# Substitutions in a nanobody against a Shinella RelE/ParE family toxin

The target is a type II toxin-antitoxin system RelE/ParE family toxin from Shinella.

Target sequence: MGAFRFTESAETDVDTVISYTMATWGDAQADAYIGGLFHILELISENPSLGRARSELAEGLHSFPYREHLIFYLIHDDAILVVRVLAAKQGLKSSFFKR

Starting nanobody (VHH), numbered sequentially along the chain: QVQLQESGGGLVQAGGSLRLSCAASGNLKNLHVMGWYRQAPGKERELVASILYRAYTYYADSVKGRFTISRDNAKNTVYLQMNSLKPEDTAVYYCAAMRLSDGRFAGLPPEDVDYWGQGTQVTVSS

All structures and outcomes here are computed predictions, and none has been measured in the laboratory.

1. The variant p.Leu100Tyr underperforms the starting design in silico. Binder Leu100, in CDR3, rests against target Phe6, Glu11, Val14 and Phe38, and its backbone hydrogen-bonds to Glu11. With tyrosine, the complex cannot be modelled reliably, so the new contacts are unknown. A longer, rigid ring with a polar tip may fit poorly in this largely hydrophobic site. The starting design remains the reference, the best design so far.

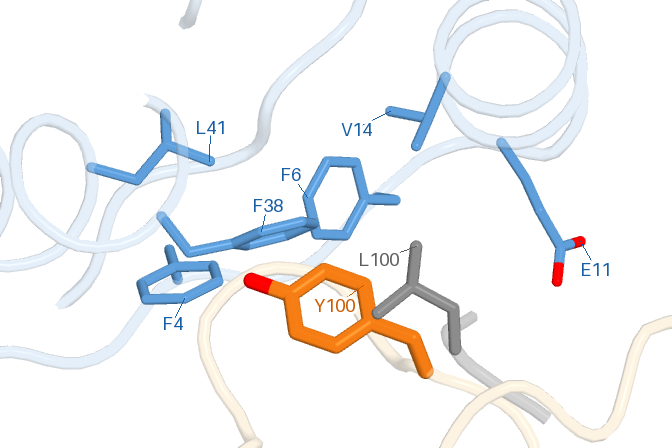
The p.Leu100Tyr variant is laid onto the reference pose near target Phe6, Glu11, Val14 and Phe38, with the old side chain gray, the new one orange and target residues blue. Throughout, dashed lines are the polar contacts of just the one model drawn; the text counts only contacts that most of the models share.

2. With p.Tyr53Arg + p.Ala55Lys + p.Arg99Trp, predicted affinity falls. In the reference, binder Tyr53 and Ala55 of CDR2 both touch target Asp31, Tyr53 also meets target Ile18, and Arg99 of CDR3 grazes target Glu11. Positive charges near Asp31 might seem complementary, but the variant has no dependable binding geometry, and the loss cannot be assigned to any one substitution. None is kept.

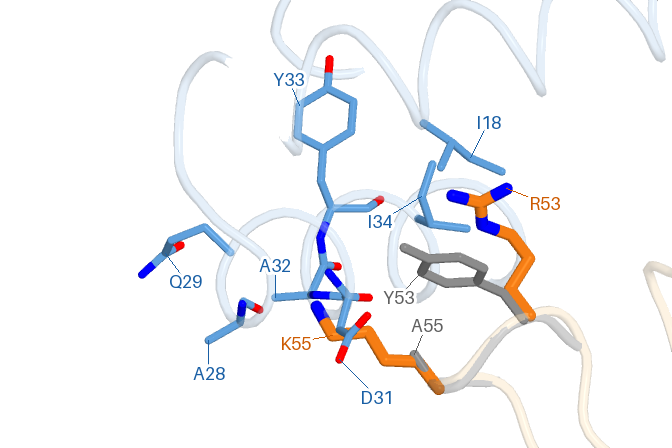
The p.Tyr53Arg and p.Ala55Lys substitutions are laid onto the reference pose near target Ile18, Asp31 and Ile34.

3. The substitution p.Tyr53Asp makes the modelled interaction weaker. It removes the ring that lies against target Ile18 and Asp31, and again the binder's placement is uncertain. Aspartate probably offers too little nonpolar surface, and its charge may be repelled by target Asp31. Tyrosine stays.

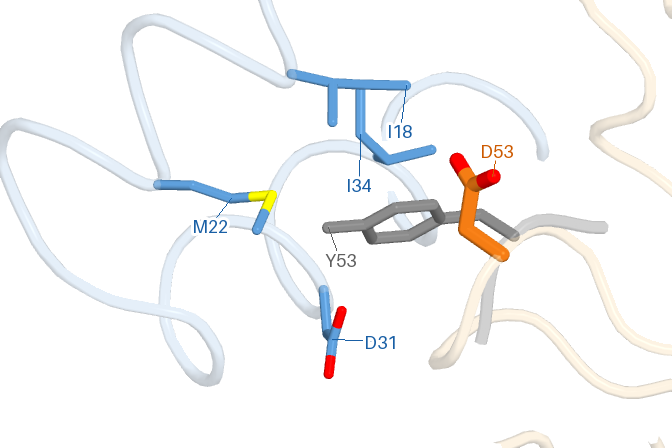
The p.Tyr53Asp substitution is shown with target Ile18, Met22, Asp31 and Ile34.

4. The variant p.Phe105Asn outperforms the reference in silico. Binder Phe105, in CDR3, has no consistent contact with the target. Asparagine instead hydrogen-bonds to the backbone of target Gly2 and Phe4 and nestles against Ala3 and Phe4, on the target's N-terminal strand. A small amide suits exposed backbone groups, which likely explains the gain. Elsewhere, binder Tyr53 gains a hydrogen bond to target Asp31 and binder Arg99 a salt bridge to target Glu11, while binder Arg104 leaves target Ala3. This variant becomes the reference.

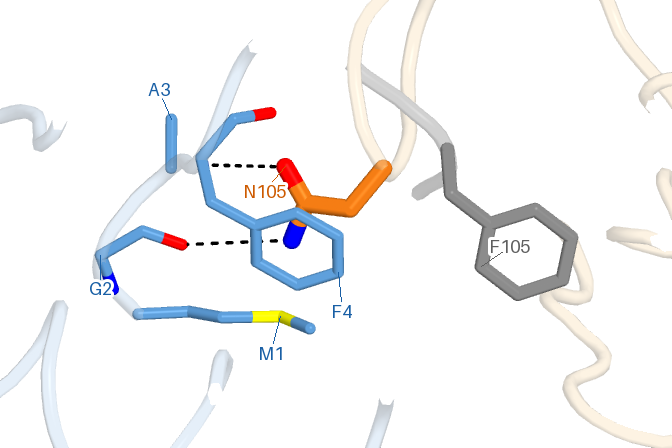
The p.Phe105Asn substitution is shown beside target Gly2, Ala3 and Phe4.

5. Predicted affinity rises with p.Leu52Val + p.Arg104Val + p.Gly107Ile. In CDR2, Val52 keeps leucine's contact with target Phe38 but gives up target Phe4. In CDR3, Val104 lies against target Arg5 as arginine did, perhaps with less charge repulsion, and position 107 has no lasting contact before or after. Binder Asn105 adds a backbone-to-backbone hydrogen bond with target Phe4, and binder Leu100 gains contact with target Phe38. Binder Tyr53 reaches target Met22 but loses Ile34 and its hydrogen bond to Asp31. The individual contributions are unresolved, and all three substitutions enter the reference.

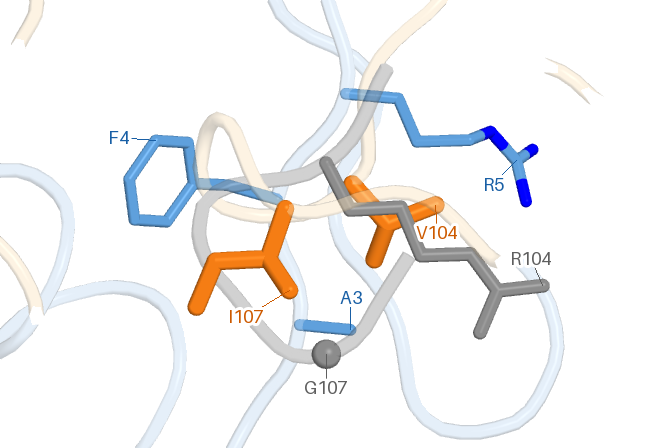
The p.Arg104Val and p.Gly107Ile substitutions are shown with target Ala3, Phe4 and Arg5.

6. For p.Asn30His + p.Arg54Phe, the modelled interaction gets weaker. His30, in CDR1, forms a hydrogen bond to target Asp15, which asparagine only brushed, and binder Tyr53 shifts toward target Val14 and Asp15. In CDR2, however, Phe54 still touches target Asp31 but cannot reproduce arginine's salt bridges to Asp27 and Asp31. Losing a positive charge at this acidic patch is a plausible cause, although the substitutions are not tested separately. The reference stands.

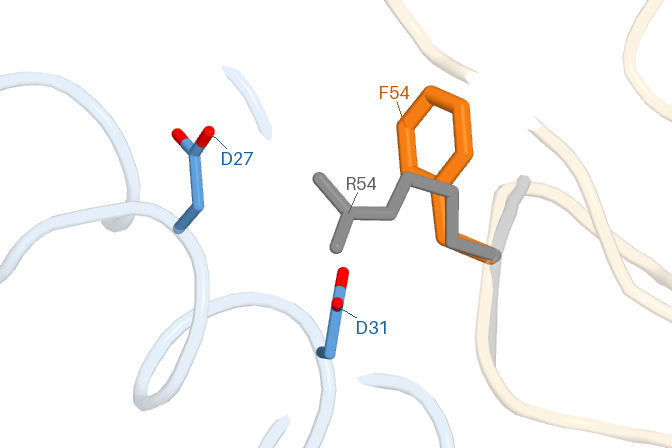
The p.Arg54Phe substitution is shown with target Asp27 and Asp31.

7. Under p.Val52Pro + p.Tyr53Gly + p.Gly103Ala, predicted affinity falls sharply. Binder Pro52 still meets target Phe38, and position 103 of CDR3 remains marginal to target Phe4 and Arg5. Gly53 loses the tyrosine's contacts with target Ile18, Met22 and Asp31 and only skims Ile34. Binder His32 also loses its hydrogen bond to target Asp15, and binder Leu100 leaves target Val14, though binder Leu31 moves against both. The missing ring is a likely contributor, in line with variant 3, but proline may also distort CDR2. The variant is discarded.

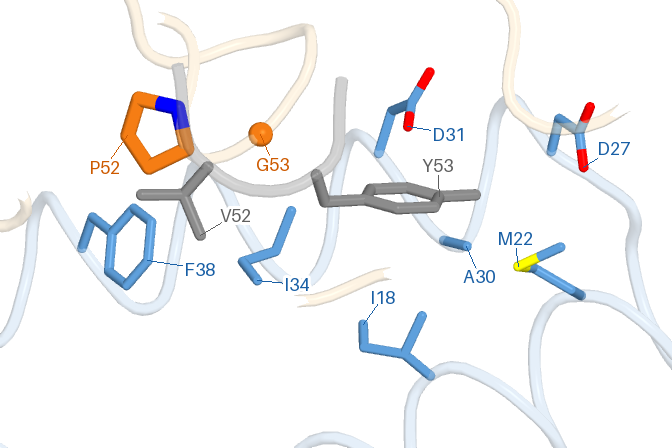
The p.Tyr53Gly and p.Val52Pro substitutions are shown with target Ile18, Met22, Asp31, Ile34 and Phe38.

8. The substitution p.Arg99Lys leaves predicted affinity essentially unchanged. Binder Arg99 forms salt bridges with Glu8 and Glu11 on a target helix. Lysine keeps the pairing with Glu8, while binder His32 gains contact with Glu11. Either positive side chain appears adequate here, and the reference retains arginine.

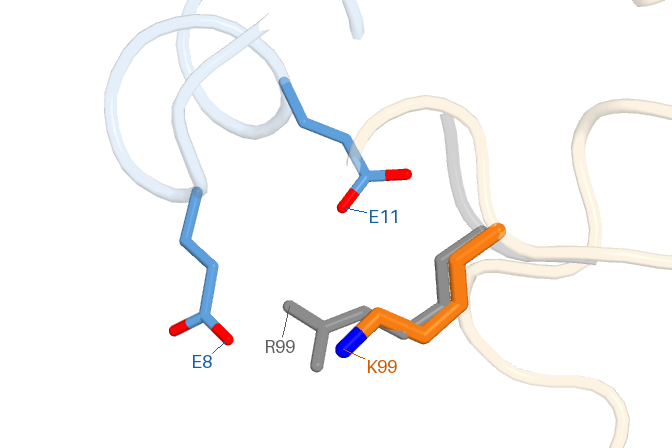
The p.Arg99Lys substitution is shown with target Glu8 and Glu11.

9. The variant p.Asn30Lys + p.Ser101Ala performs about as well as the reference in silico. Binder Lys30 gains a hydrogen bond to target Thr12. In CDR3, Ala101 loses serine's contact with target Glu8 but stays against Glu11 and preserves the backbone hydrogen bond to it. The serine hydroxyl thus seems dispensable, unless the two effects cancel. Neither substitution is carried forward.

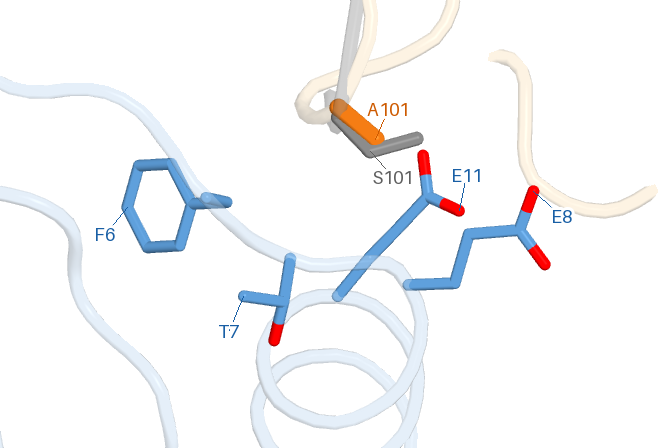
The p.Ser101Ala substitution is shown with target Phe6, Thr7, Glu8 and Glu11.

10. Combining p.Arg99Lys + p.Ser101Arg weakens the modelled interaction. Binder Arg101 reaches target Phe6 and forms a salt bridge with Glu11, but the backbone hydrogen bond to Glu11 disappears, and binder Lys99 makes no salt bridge. Binder Asn105 loses its backbone pairing with target Phe4, and binder Arg54 its salt bridge to target Asp27. Since Lys99 alone is neutral in variant 8, Arg101 or its combination with lysine is implicated. The new ion pair seems to displace more useful contacts, and the reference is unchanged.

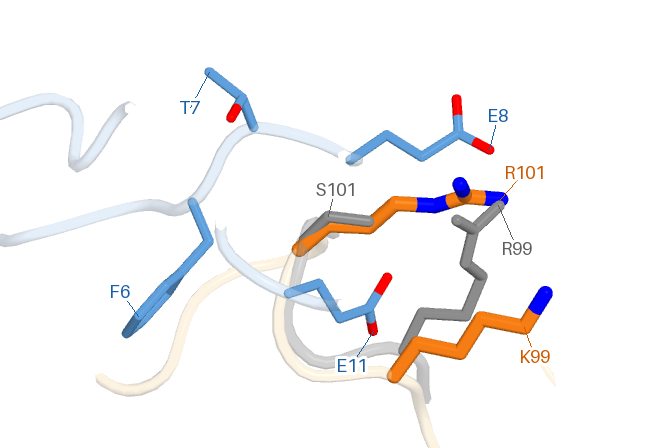
The p.Ser101Arg and p.Arg99Lys substitutions are shown with target Phe6, Glu8 and Glu11.

11. With p.Asn105Asp, the design underperforms in silico. The hydrogen bonds from binder Asn105 to the backbone of target Gly2 and Phe4 vanish, leaving only slight contact with Phe4. Binder Ser101 also loses its backbone bond to target Glu11, and binder Arg54 its salt bridge to target Asp27. Aspartate has nearly the shape of asparagine, but its charged side chain cannot donate a hydrogen bond, which suggests that the amide itself matters. Asparagine is retained.

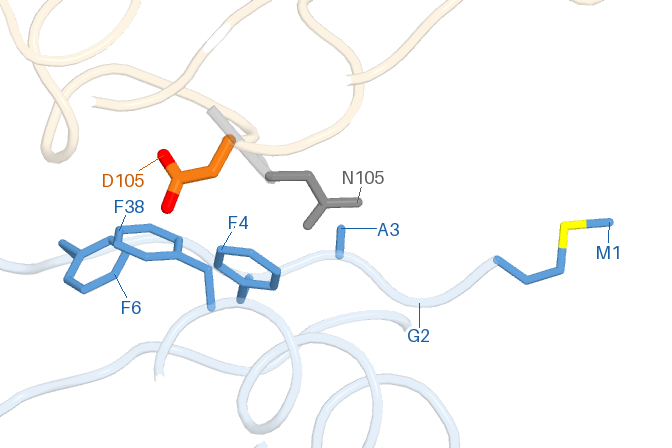
The p.Asn105Asp substitution is shown with target Gly2, Ala3 and Phe4.

12. The modelled interaction gets stronger with p.Ala55Val + p.Ser101Met + p.Gly103Ala. Binder Ala55 touches only target Asp31, whereas valine extends along the helix to Ile34 and Gly35. Neighboring Tyr53 regains target Ile34 and its hydrogen bond to Asp31. Binder Met101 repeats serine's contacts with target Glu8 and Glu11, and Ala103 stays peripheral. A closer nonpolar fit at position 55 is a reasonable explanation, though this variant does not isolate it. All three substitutions join the reference.

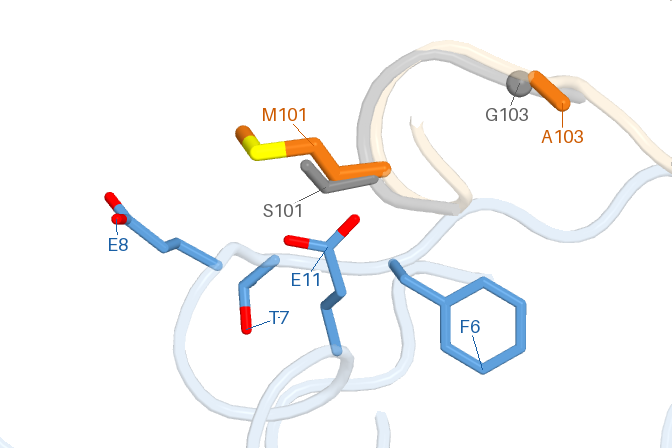
The p.Ser101Met and p.Gly103Ala substitutions are shown with target Phe6, Thr7, Glu8 and Glu11.

13. The substitution p.Met98Gly raises predicted affinity. Neither residue at this CDR3 position makes a persistent contact with the target, yet binder Ala106 now settles against target Phe4 and Phe38. The effect is presumably indirect, with glycine providing room or flexibility for the loop to adjust. This variant is the new reference.

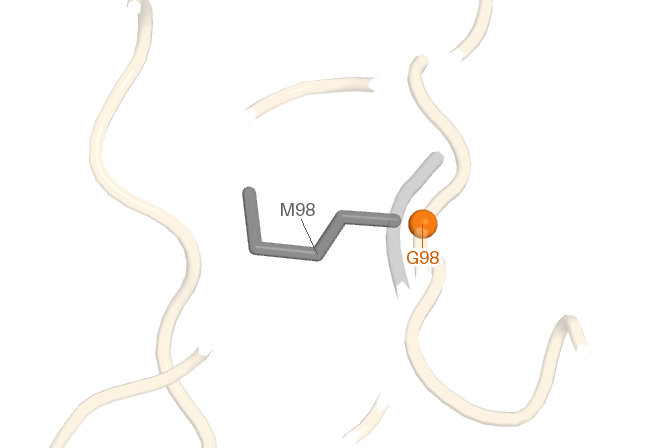
The p.Met98Gly substitution is shown, with no target residue close enough to be drawn.

14. The variant p.Tyr56Ser + p.Ala103Leu + p.Asn105Asp underperforms by a wide margin in silico. Binder Tyr56, in CDR2, lies against target Phe4, Phe38, His39 and Glu42 and hydrogen-bonds to Glu42, while serine maintains none of these contacts. Binder Asp105 touches target Ala3 but loses the hydrogen bonds to Phe4, and Leu103 merely grazes target Arg5. Binder Ala106 also leaves target Phe4 and Phe38. Asp105 is already unfavorable in variant 11, and removing the tyrosine probably compounds the damage. The reference stands.

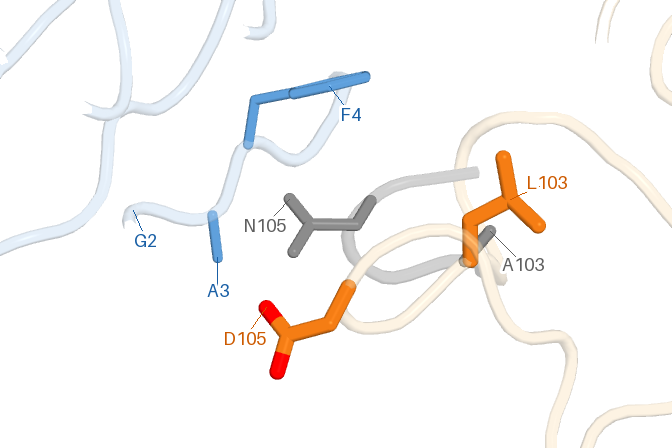
The p.Asn105Asp and p.Ala103Leu substitutions are shown with target Gly2, Ala3 and Phe4.

15. The reversion p.Ala103Gly has no appreciable effect on the modelled interaction. Both residues sit at the fringe of target Phe4 and Arg5, so the alanine probably contributed little to variant 12. The reference keeps Ala103.

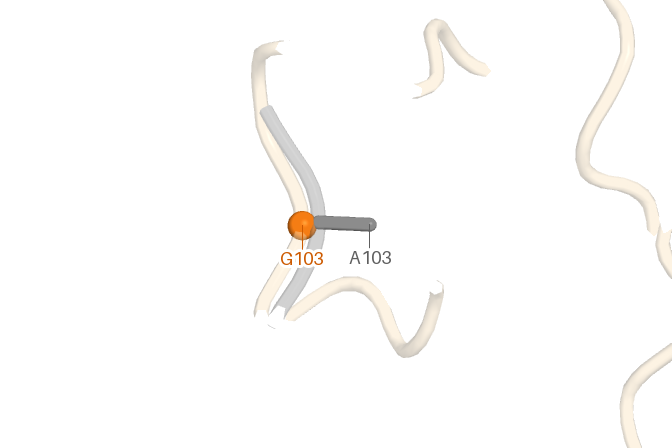
The p.Ala103Gly substitution is shown, with no target residue near enough to appear.

16. With p.Tyr56Leu + p.Leu100Phe + p.Asn105Leu, the modelled interaction gets much weaker. Binder Leu56 holds none of the tyrosine's contacts. Phe100 still meets target Phe6, Glu11 and Phe38 but loses Val14 and the backbone hydrogen bond to Glu11, as binder Met101 also parts from Glu11. Leu105 touches target Met1 and Phe4 without hydrogen bonding to the strand. The blame cannot be divided, but nonpolar surface alone appears a poor replacement for these specific interactions. Nothing is carried forward.

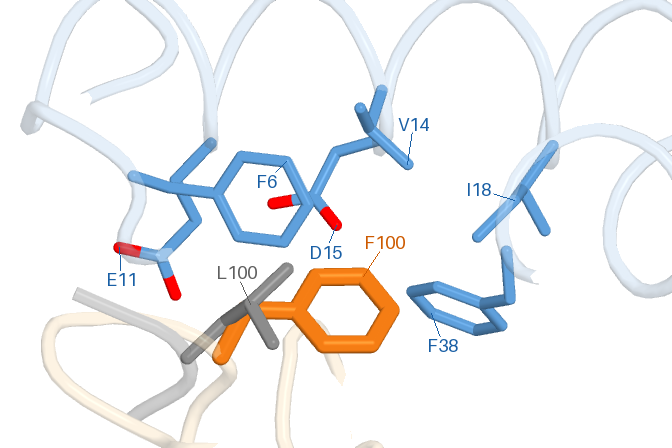
The p.Leu100Phe substitution is shown with target Phe6, Glu11, Val14 and Phe38.

17. For p.Met101Ser + p.Ala106Gly, predicted affinity rises. Binder Ser101 keeps methionine's contacts with target Glu8 and Glu11, including the backbone hydrogen bond, and adds a side-chain hydrogen bond to Glu11. Gly106 gives up target Phe38 and only brushes Phe4, so the alanine's contacts are apparently not essential. Binder Tyr53 trades target Asp31 for Val14, and binder Val55 leaves target Gly35. The added hydrogen bond or a more flexible loop may help, but the mixed contact changes do not settle the cause. Both substitutions are kept.

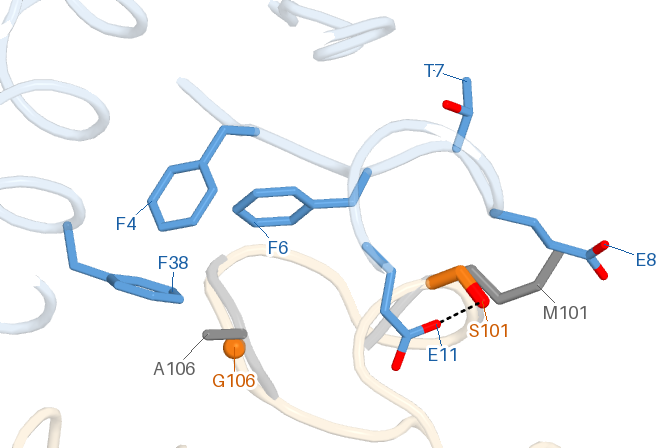
The p.Met101Ser and p.Ala106Gly substitutions are shown with target Phe4, Glu8, Glu11 and Phe38.

Variant 17 is the best design overall, with a confidently modelled interface and a predicted affinity far above that of the start. Its net substitutions are p.Leu52Val + p.Ala55Val + p.Met98Gly + p.Gly103Ala + p.Arg104Val + p.Phe105Asn + p.Ala106Gly + p.Gly107Ile.

Final sequence: QVQLQESGGGLVQAGGSLRLSCAASGNLKNLHVMGWYRQAPGKERELVASIVYRVYTYYADSVKGRFTISRDNAKNTVYLQMNSLKPEDTAVYYCAAGRLSDAVNGILPPEDVDYWGQGTQVTVSS

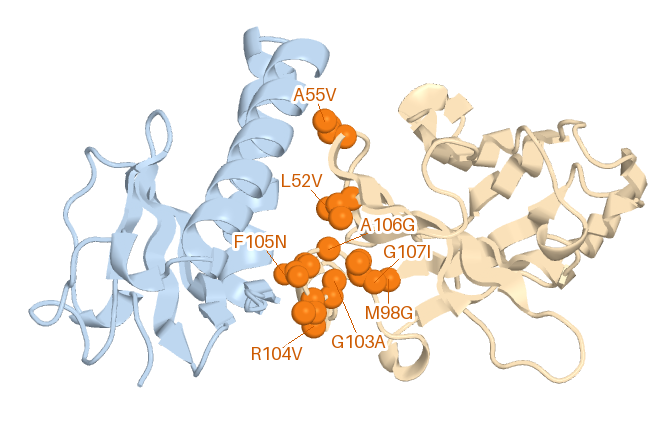
The whole final complex is shown with the target pale blue, the binder pale orange and the side chains that differ from the start as orange spheres.

The predictions favor a binder that combines backbone recognition, fitted nonpolar contacts and positive charge at the target's acidic patches. In CDR3, they favor asparagine at 105 for the backbone of target Gly2 and Phe4, and leucine at 100 for target Phe6, Glu11 and Phe38. Arginine or lysine at 99 complements the Glu8 and Glu11 patch. Serine at 101 bonds to Glu11, although alanine and methionine appear tolerated. Glycine at 98 seems to help indirectly.

In CDR2, the favored residues are tyrosine at 53 for target Val14, Asp15 and Ile34, arginine at 54 for target Asp27 and Asp31, and tyrosine at 56 for target Phe4, Phe38 and Glu42. Valines at 52, 55 and 104 meet target Phe38, Ile34 and Arg5, respectively, though each is supported only in combination. Binder His32, never varied, hydrogen-bonds to target Asp15.

The predictions argue most directly against aspartate at binder positions 53 and 105 and tyrosine at 100. Combined substitutions also caution against arginine at 101, phenylalanine at 54 or 100, leucine at 105, and removal of the ring at 53 or 56.